Student: Which surface does this minibinder cover on its target, a CheY-like response regulator from Alphaproteobacteria?

The target is: MDDTALAAQTVLIVEDDYYLAFDTADALRDAGAGILGPFPTEEKAMDAIRLGRPSAAVLDINLGNGPSFRLARLLKERGVPFLFLTGYDEEVIPSDLNDALRLQKPIAPREIVASLAWRRQGSA

The starting binder is: SPKMTPEEVRERFLEILNDVEERLEKVGNKALVEVVKRMKKHIEDGEFLSEVISYFLNMLENKDREEVLKAFGGDEKKLDEIIKKVEELLEQLQ

A model of the two together, with the target as the first chain:
């Protein structure tokens, strides 16, 4: 994997599955990114972004207390690109967020890295 | 009031992880034992300490509370005492 693909990026991770969260953090760090998190809840992530500034985000829709889109809307307002991790069944994503990239679980962390790296190239 | 160093927090957290791991082993919850073992490995060098503590707290309070409670013999008061100790450790890293 290219160890500079995500250089100068700080990626927010919100995912309550311990293995996926930390495997993703490790893969993103191996690609050159800084990590904000990982966080198991939207609330922890909201607290952190008051002090930190992510340049991209990976957001699981299916956190333990049901889907919430407050963080995604805040990131969109701030112009921070993000992608959703979705479960096996299609989840209902609000129409104002429907253009965000979706990656369906199960997902390998290297696929998450590749998706963020592709998005970075496209926005340059 | 004296603040704990990150290393002191890690050592105290490890003691809690070991206690909960042992309880989970005694009730035969292999899946959560493996999660706790992974957490112990992640904090060996101090990286992600506050994040691992946050995931452990979420495991005890929310995601896996019912299964953890079985490992505590259904003693909600004892589990809540452990949760408070973990919350205090996380606060030390602010």
């Amino acid at each position: 994997m290219d160890d500079t693909a995500l250089a100068a990026q700080t990626v927010l991770i919100v995912e309550d599955d311990y293995y996926l969260a930390f495997d993703t953090a490790d893969a993103l760090r191996d690609a050159g990114a800084g990590i904000l998190g990982p966080f198991p809840t939207e609330e922890k992530a909201m607290d952190a972004i008051r002090l930190g500034r992510p340049s991209a985000a990976v957001l699981d829709i299916n956190l333990g207390n049901g889907p919430s889109f407050r963080l995604a809307r805040l990131l969109k307002e701030r112009g921070v690109p993000f992608l959703f991790l979705t479960g096996y069944d299609e989840e209902v994503i609000p129409s104002d967020l429907n253009d965000a990239l979706r990656l369906q679980k199960p997902i390998a962390p290297r696929e998450i890295v590749a998706s963020l790296a592709w998005r970075r190239q496209g926005s340059a | 009031s004296p603040k704990m160093t990150p290393e002191e927090v890690r050592e105290r957290f490890l003691e809690i992880l070991n206690d909960v791991e042992e309880r989970l082993e005694k009730v035969g919850n292999k899946a959560l034992v493996e999660v706790v073992k992974r957490m112990k490995k992640h904090i060996e060098d101090g990286e992600f300490l506050s994040e691992v503590i946050s995931y452990f707290l979420n495991m005890l309070e929310n995601k896996d509370r019912e299964e953890v409670l079985k490992a505590f013999g259904g003693d909600e008061k004892k589990l809540d005492e452990i949760i408070k100790k973990v919350e205090e450790l996380l606060e030390q890293l602010q």

Tutor: It covers a target helix bearing Y18, Y19, F22, D23 and R29, along with the loops around D16 and P38 to P40. The binder meets them with helix 2, helix 3 and the loop between. Every structure and every effect on binding here is computed, not measured.

Student: What happens with M39->E in the binder's helix 2 and Y55->T in helix 3?

Tutor: Predicted binding is far weaker, with no reliable placement of the binder. Originally, M39 touches target Y18, while Y55 nestles among target Y18, F22, P38 and P40 and hydrogen-bonds to the backbone of E15 and F39. Threonine probably cannot fill that space, though either change could be responsible.

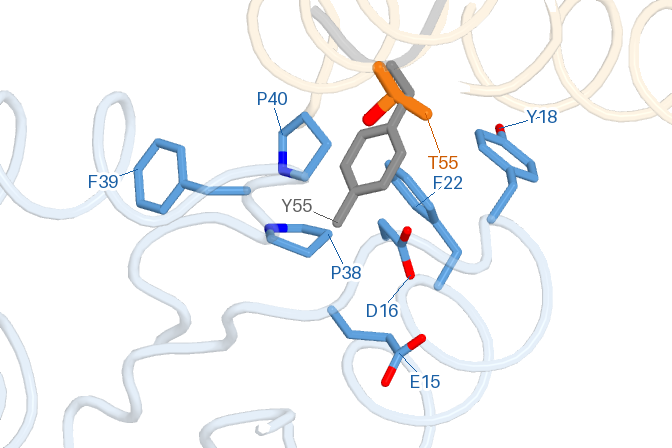
Y55->T is overlaid on the earlier pose near target Y18, F22 and P40, with the old side chain gray, the new one orange and target residues blue. Dashes in these pictures mark polar contacts in a single prediction; the description keeps to bonds found in a majority of the models.

Student: What about M39->V with H42->E, both in helix 2?

Tutor: This variant is predicted to bind far more weakly. H42 hydrogen-bonds to target Y18 and touches F22, so both changes may disturb the fit around Y18, but the new contacts are too uncertain to tell.

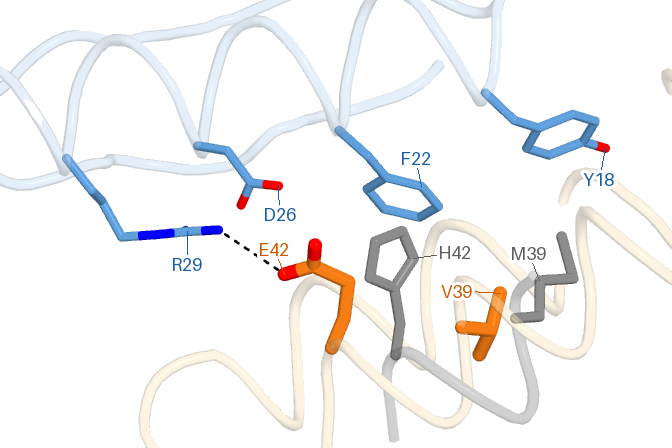
H42->E and M39->V appear with target Y18 and F22.

Student: And F48->Y in the loop, with Y55->K?

Tutor: They are predicted to destabilize the complex greatly, leaving no trustworthy arrangement. F48 originally rests against target F22, R29 and P38. Lysine at 55 would put a charge among largely nonpolar groups, a plausible cost.

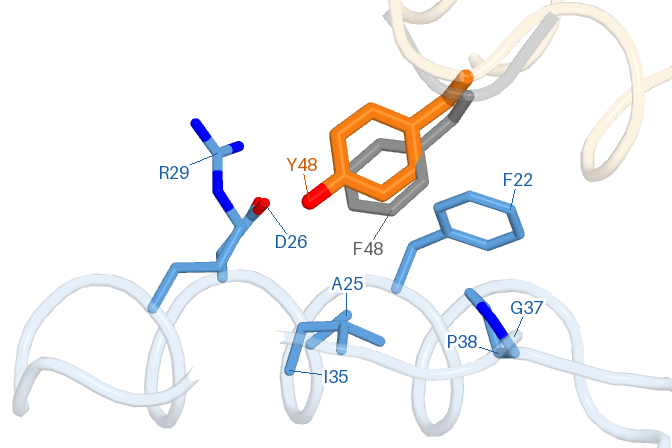
F48->Y is overlaid on the earlier pose beside target F22, R29 and P38.

Student: What does N58->H in helix 3 do alone?

Tutor: The variant is predicted to bind more tightly and becomes the working design. Both side chains touch target P40, so the contacts offer no clear explanation; perhaps a flat ring fits proline better.

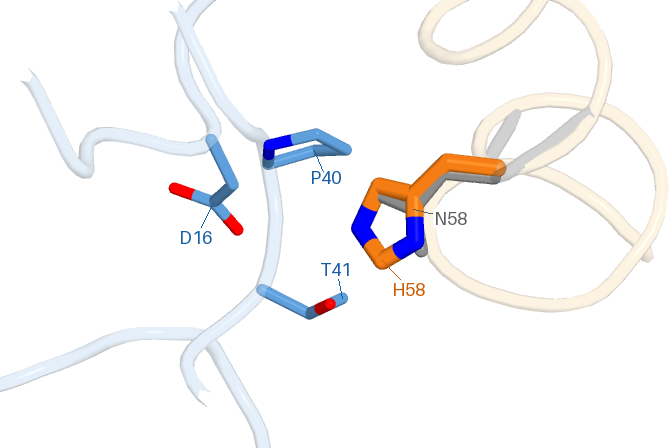
N58->H is shown with target D16, P40 and T41.

Student: From there, how do Y55->W and H58->L fare?

Tutor: Predicted binding is much weaker. Tryptophan trades tyrosine's hydrogen bonds for one to the target's P38 backbone, and leucine only grazes target D16 and P40. Binder K63 also loses its salt bridge to target D16, suggesting a shifted fit.

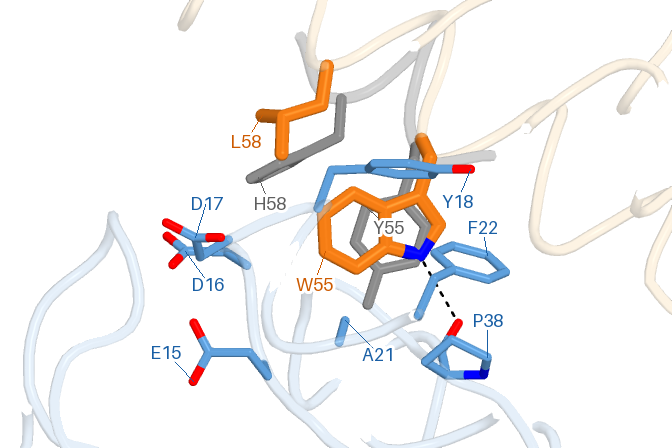
Y55->W and H58->L appear with target D16, Y18, F22 and P38.

Student: What about R38->W and M39->I in helix 2?

Tutor: The pair is predicted to destabilize the complex severely. Tryptophan reaches target F22 but gives up arginine's salt bridge to D23. Binder positions 39 and 42 both lose hold of target Y18, and its new contacts with binder M59 and D64 apparently do not compensate.

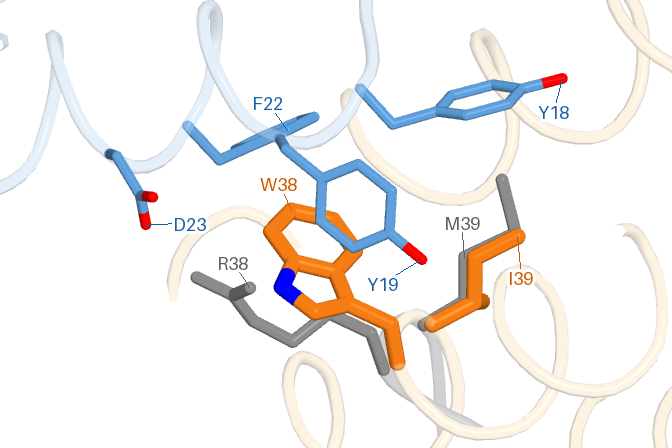
R38->W and M39->I are shown with target Y18, Y19, F22 and D23.

Student: And E34->M with M39->A, in the same helix?

Tutor: Predicted binding is weaker. Position 34 keeps its hydrogen bond to target Y19, which it makes through the backbone. Alanine scarcely reaches target Y18, and binder H42 stops resting against that ring, so looser packing may be the cost.

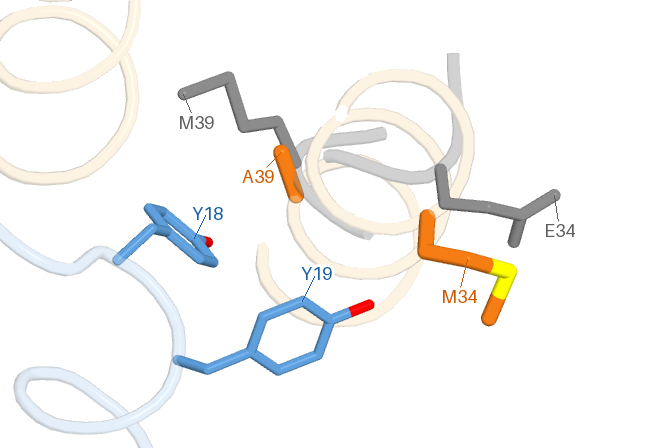
E34->M and M39->A appear beside target Y18 and Y19.

Student: How about F48->R with Y55->N?

Tutor: This variant is predicted to bind more weakly. Arginine pairs with target D26 but approaches the positive R29, which loses its salt bridge to binder E47. Asparagine hydrogen-bonds to the target's P38 backbone, yet covers less surface than tyrosine.

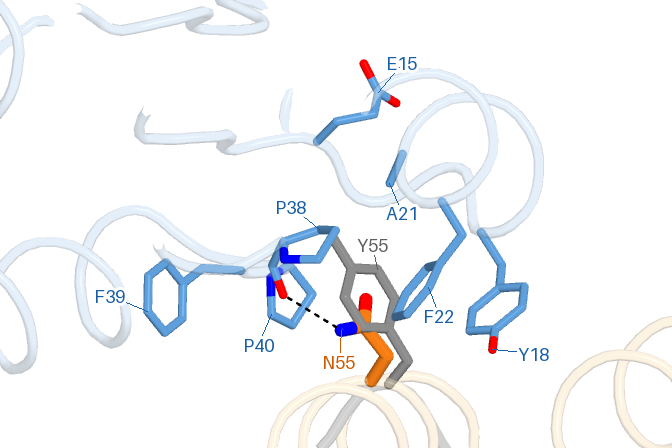
Y55->N is shown among target Y18, F22, P38 and P40.

Student: What follows from R38->M and, in the loop, E47->D?

Tutor: Predicted binding is about the same, so the working design stays. Methionine still lies against target Y18 and Y19, and aspartate still pairs with target R29. The lost salt bridge to target D23 seems dispensable.

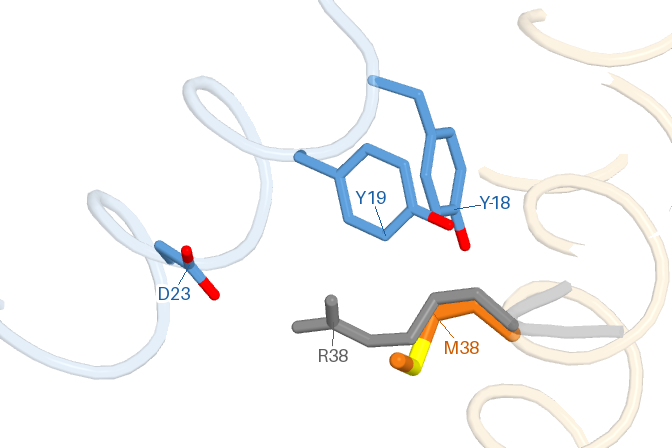
R38->M appears with target Y18, Y19 and D23.

Student: And V35->I in helix 2, with F48->K?

Tutor: Together they are predicted to stabilize the complex, and both join H58 in the working design. Valine touches only target Y18 in the preceding design, whereas the larger isoleucine also reaches Y19. Lysine keeps contact with target F22 and pairs with D26, although it sits near R29, whose bridge to binder E47 disappears. Either change could supply the gain.

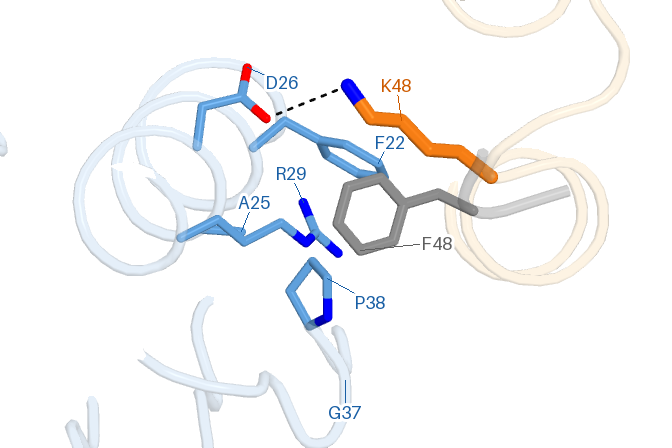
F48->K is shown with target F22, D26 and R29.

Student: What do H42->I and Y55->W do?

Tutor: Predicted binding is far weaker, and no dependable pose emerges. Isoleucine cannot make histidine's hydrogen bond to target Y18, and tryptophan may be too bulky for tyrosine's site.

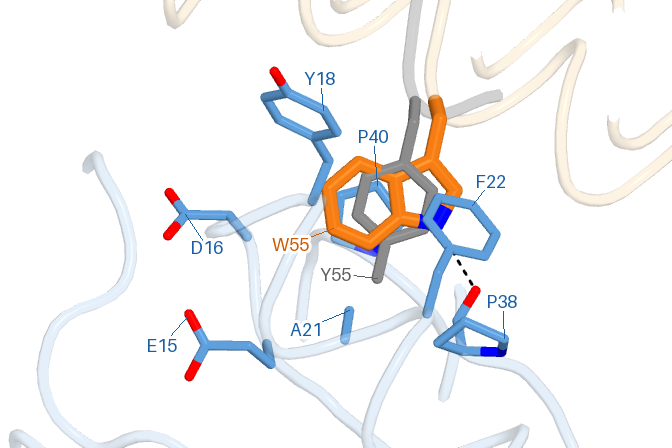
Y55->W appears among target Y18, F22, P38 and P40.

Student: What about E51->F and Y55->H in helix 3?

Tutor: Predicted binding is essentially unchanged, and neither is kept. Position 51 moves from target F22 to G37 and F39. Histidine loses tyrosine's hydrogen bonds but still touches target Y18, F22, P38 and P40, so a smaller ring may suffice.

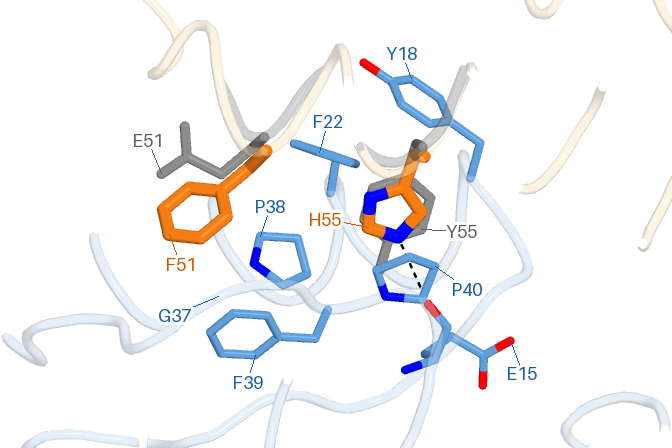
Y55->H and E51->F are shown with target Y18, F22, G37 and F39.

Student: And R38->E with K63->R in helix 3?

Tutor: The variant is predicted to bind about as tightly, leaving the working design as it is. Despite the reversed charge, position 38 still lies against target Y18 and Y19. Arginine at 63 keeps the salt bridge to target D16 and adds one to D17, without evident net benefit.

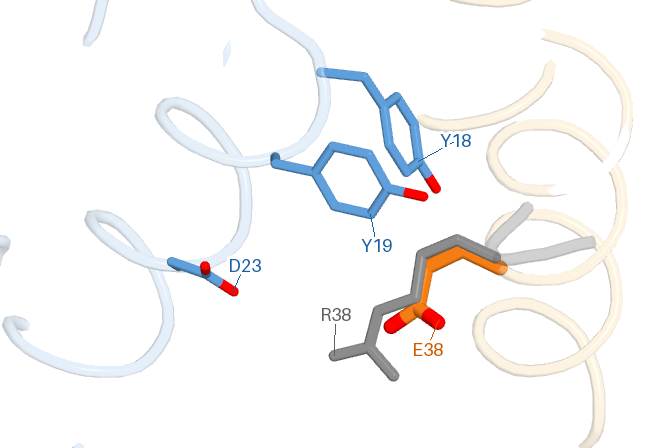
R38->E appears beside target Y18, Y19 and D23.

Student: How do E34->W and Y55->I fare?

Tutor: They are predicted to destabilize the complex greatly, and the binder's position becomes uncertain. E34 meets target Y19 through its backbone, so I suspect the lost ring at 55 more, though the pair cannot separate the two.

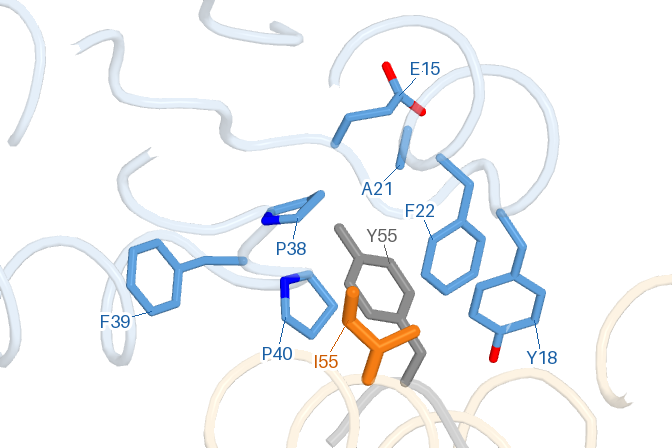
Y55->I is shown among target Y18, F22, P38 and P40.

Student: What about H42->D with Y55->H?

Tutor: Predicted binding is stronger, and both enter the working design. Aspartate loses contact with target F22 but preserves the hydrogen bond to Y18, whose hydroxyl suits a carboxylate. H55 sits among the target's rings and hydrogen-bonds to its P38 backbone. Binder R38 also replaces K48 as the partner of target D26. Neither change can take sole credit.

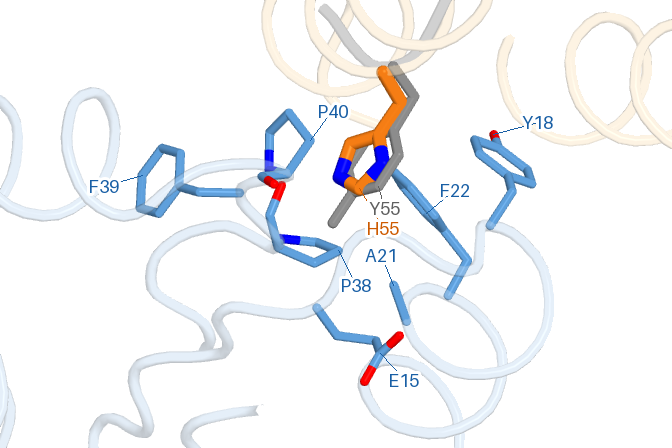
Y55->H appears with target Y18, F22, P38, F39 and P40.

Student: What does the binder change I35->L do?

Tutor: Predicted binding stays about level, so isoleucine remains. Leucine touches the same target residues, Y18 and Y19, and the backbone hydrogen bond to Y19 passes from binder position 34 to 35. Either shape seems to fit.

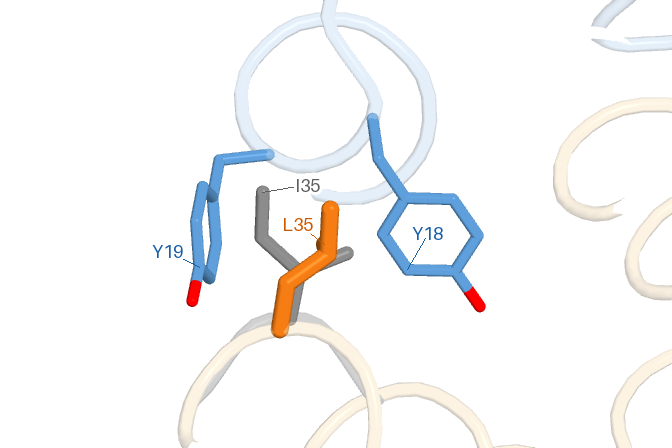
I35->L is shown beside target Y18 and Y19.

Student: And E47->S with E51->K?

Tutor: This variant is predicted to bind far more weakly, with no convincing placement. In the working design, E47 pairs with target R29 and touches F22, while E51 touches target G37. An earlier gain comes despite losing that salt bridge, so these contacts do not fully explain the drop.

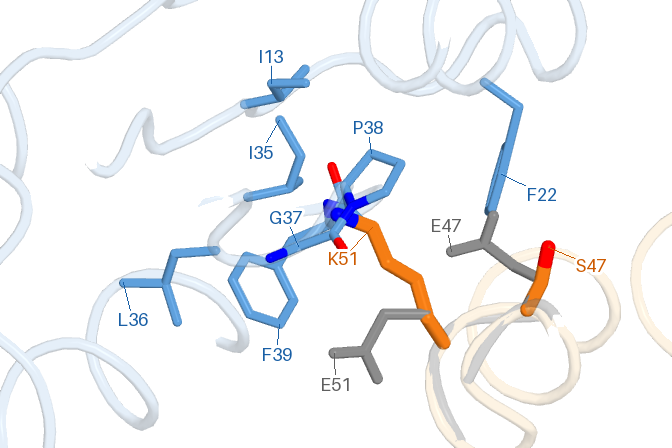
E51->K and E47->S are overlaid on the earlier pose near target F22, G37 and P38.

Student: Which design comes out best overall?

Tutor: The one carrying V35->I, H42->D, F48->K, Y55->H and N58->H, which is predicted to bind far more tightly than the start, with a confidently modelled interface.

Its sequence is: SPKMTPEEVRERFLEILNDVEERLEKVGNKALVEIVKRMKKDIEDGEKLSEVISHFLHMLENKDREEVLKAFGGDEKKLDEIIKKVEELLEQLQ

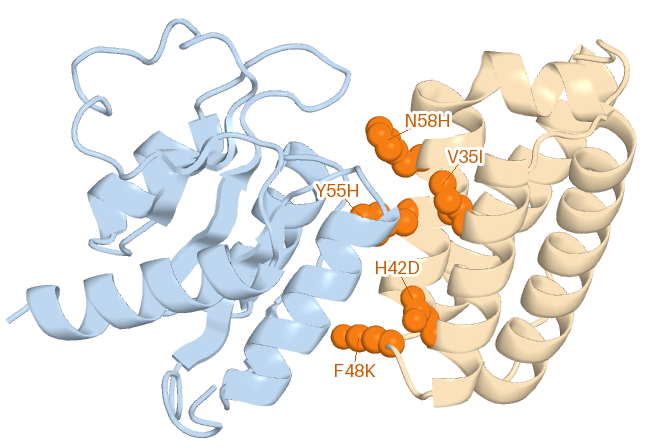
The final complex shows the target in pale blue and the binder in pale orange, with side chains that differ from the start as orange spheres.

Student: So what does this target want from a binder?

Tutor: The predictions favor a snug fit around target Y18 and Y19: isoleucine or leucine at binder position 35, methionine at 39, and a hydrogen-bond partner such as aspartate or histidine at 42. At 55 they favor histidine or tyrosine, lodged among target Y18, F22, P38 and P40. Histidine also suits 58, where it ends up touching target P40 and hydrogen-bonding to D16, which pairs with a positive side chain at binder position 63. Position 38 tolerates different charges.

The predictions disfavor replacing binder M39, putting tryptophan or the tested nonaromatic residues at 55, and combining E47->S with E51->K. Those warnings all come from paired changes, so each position's share remains an inference.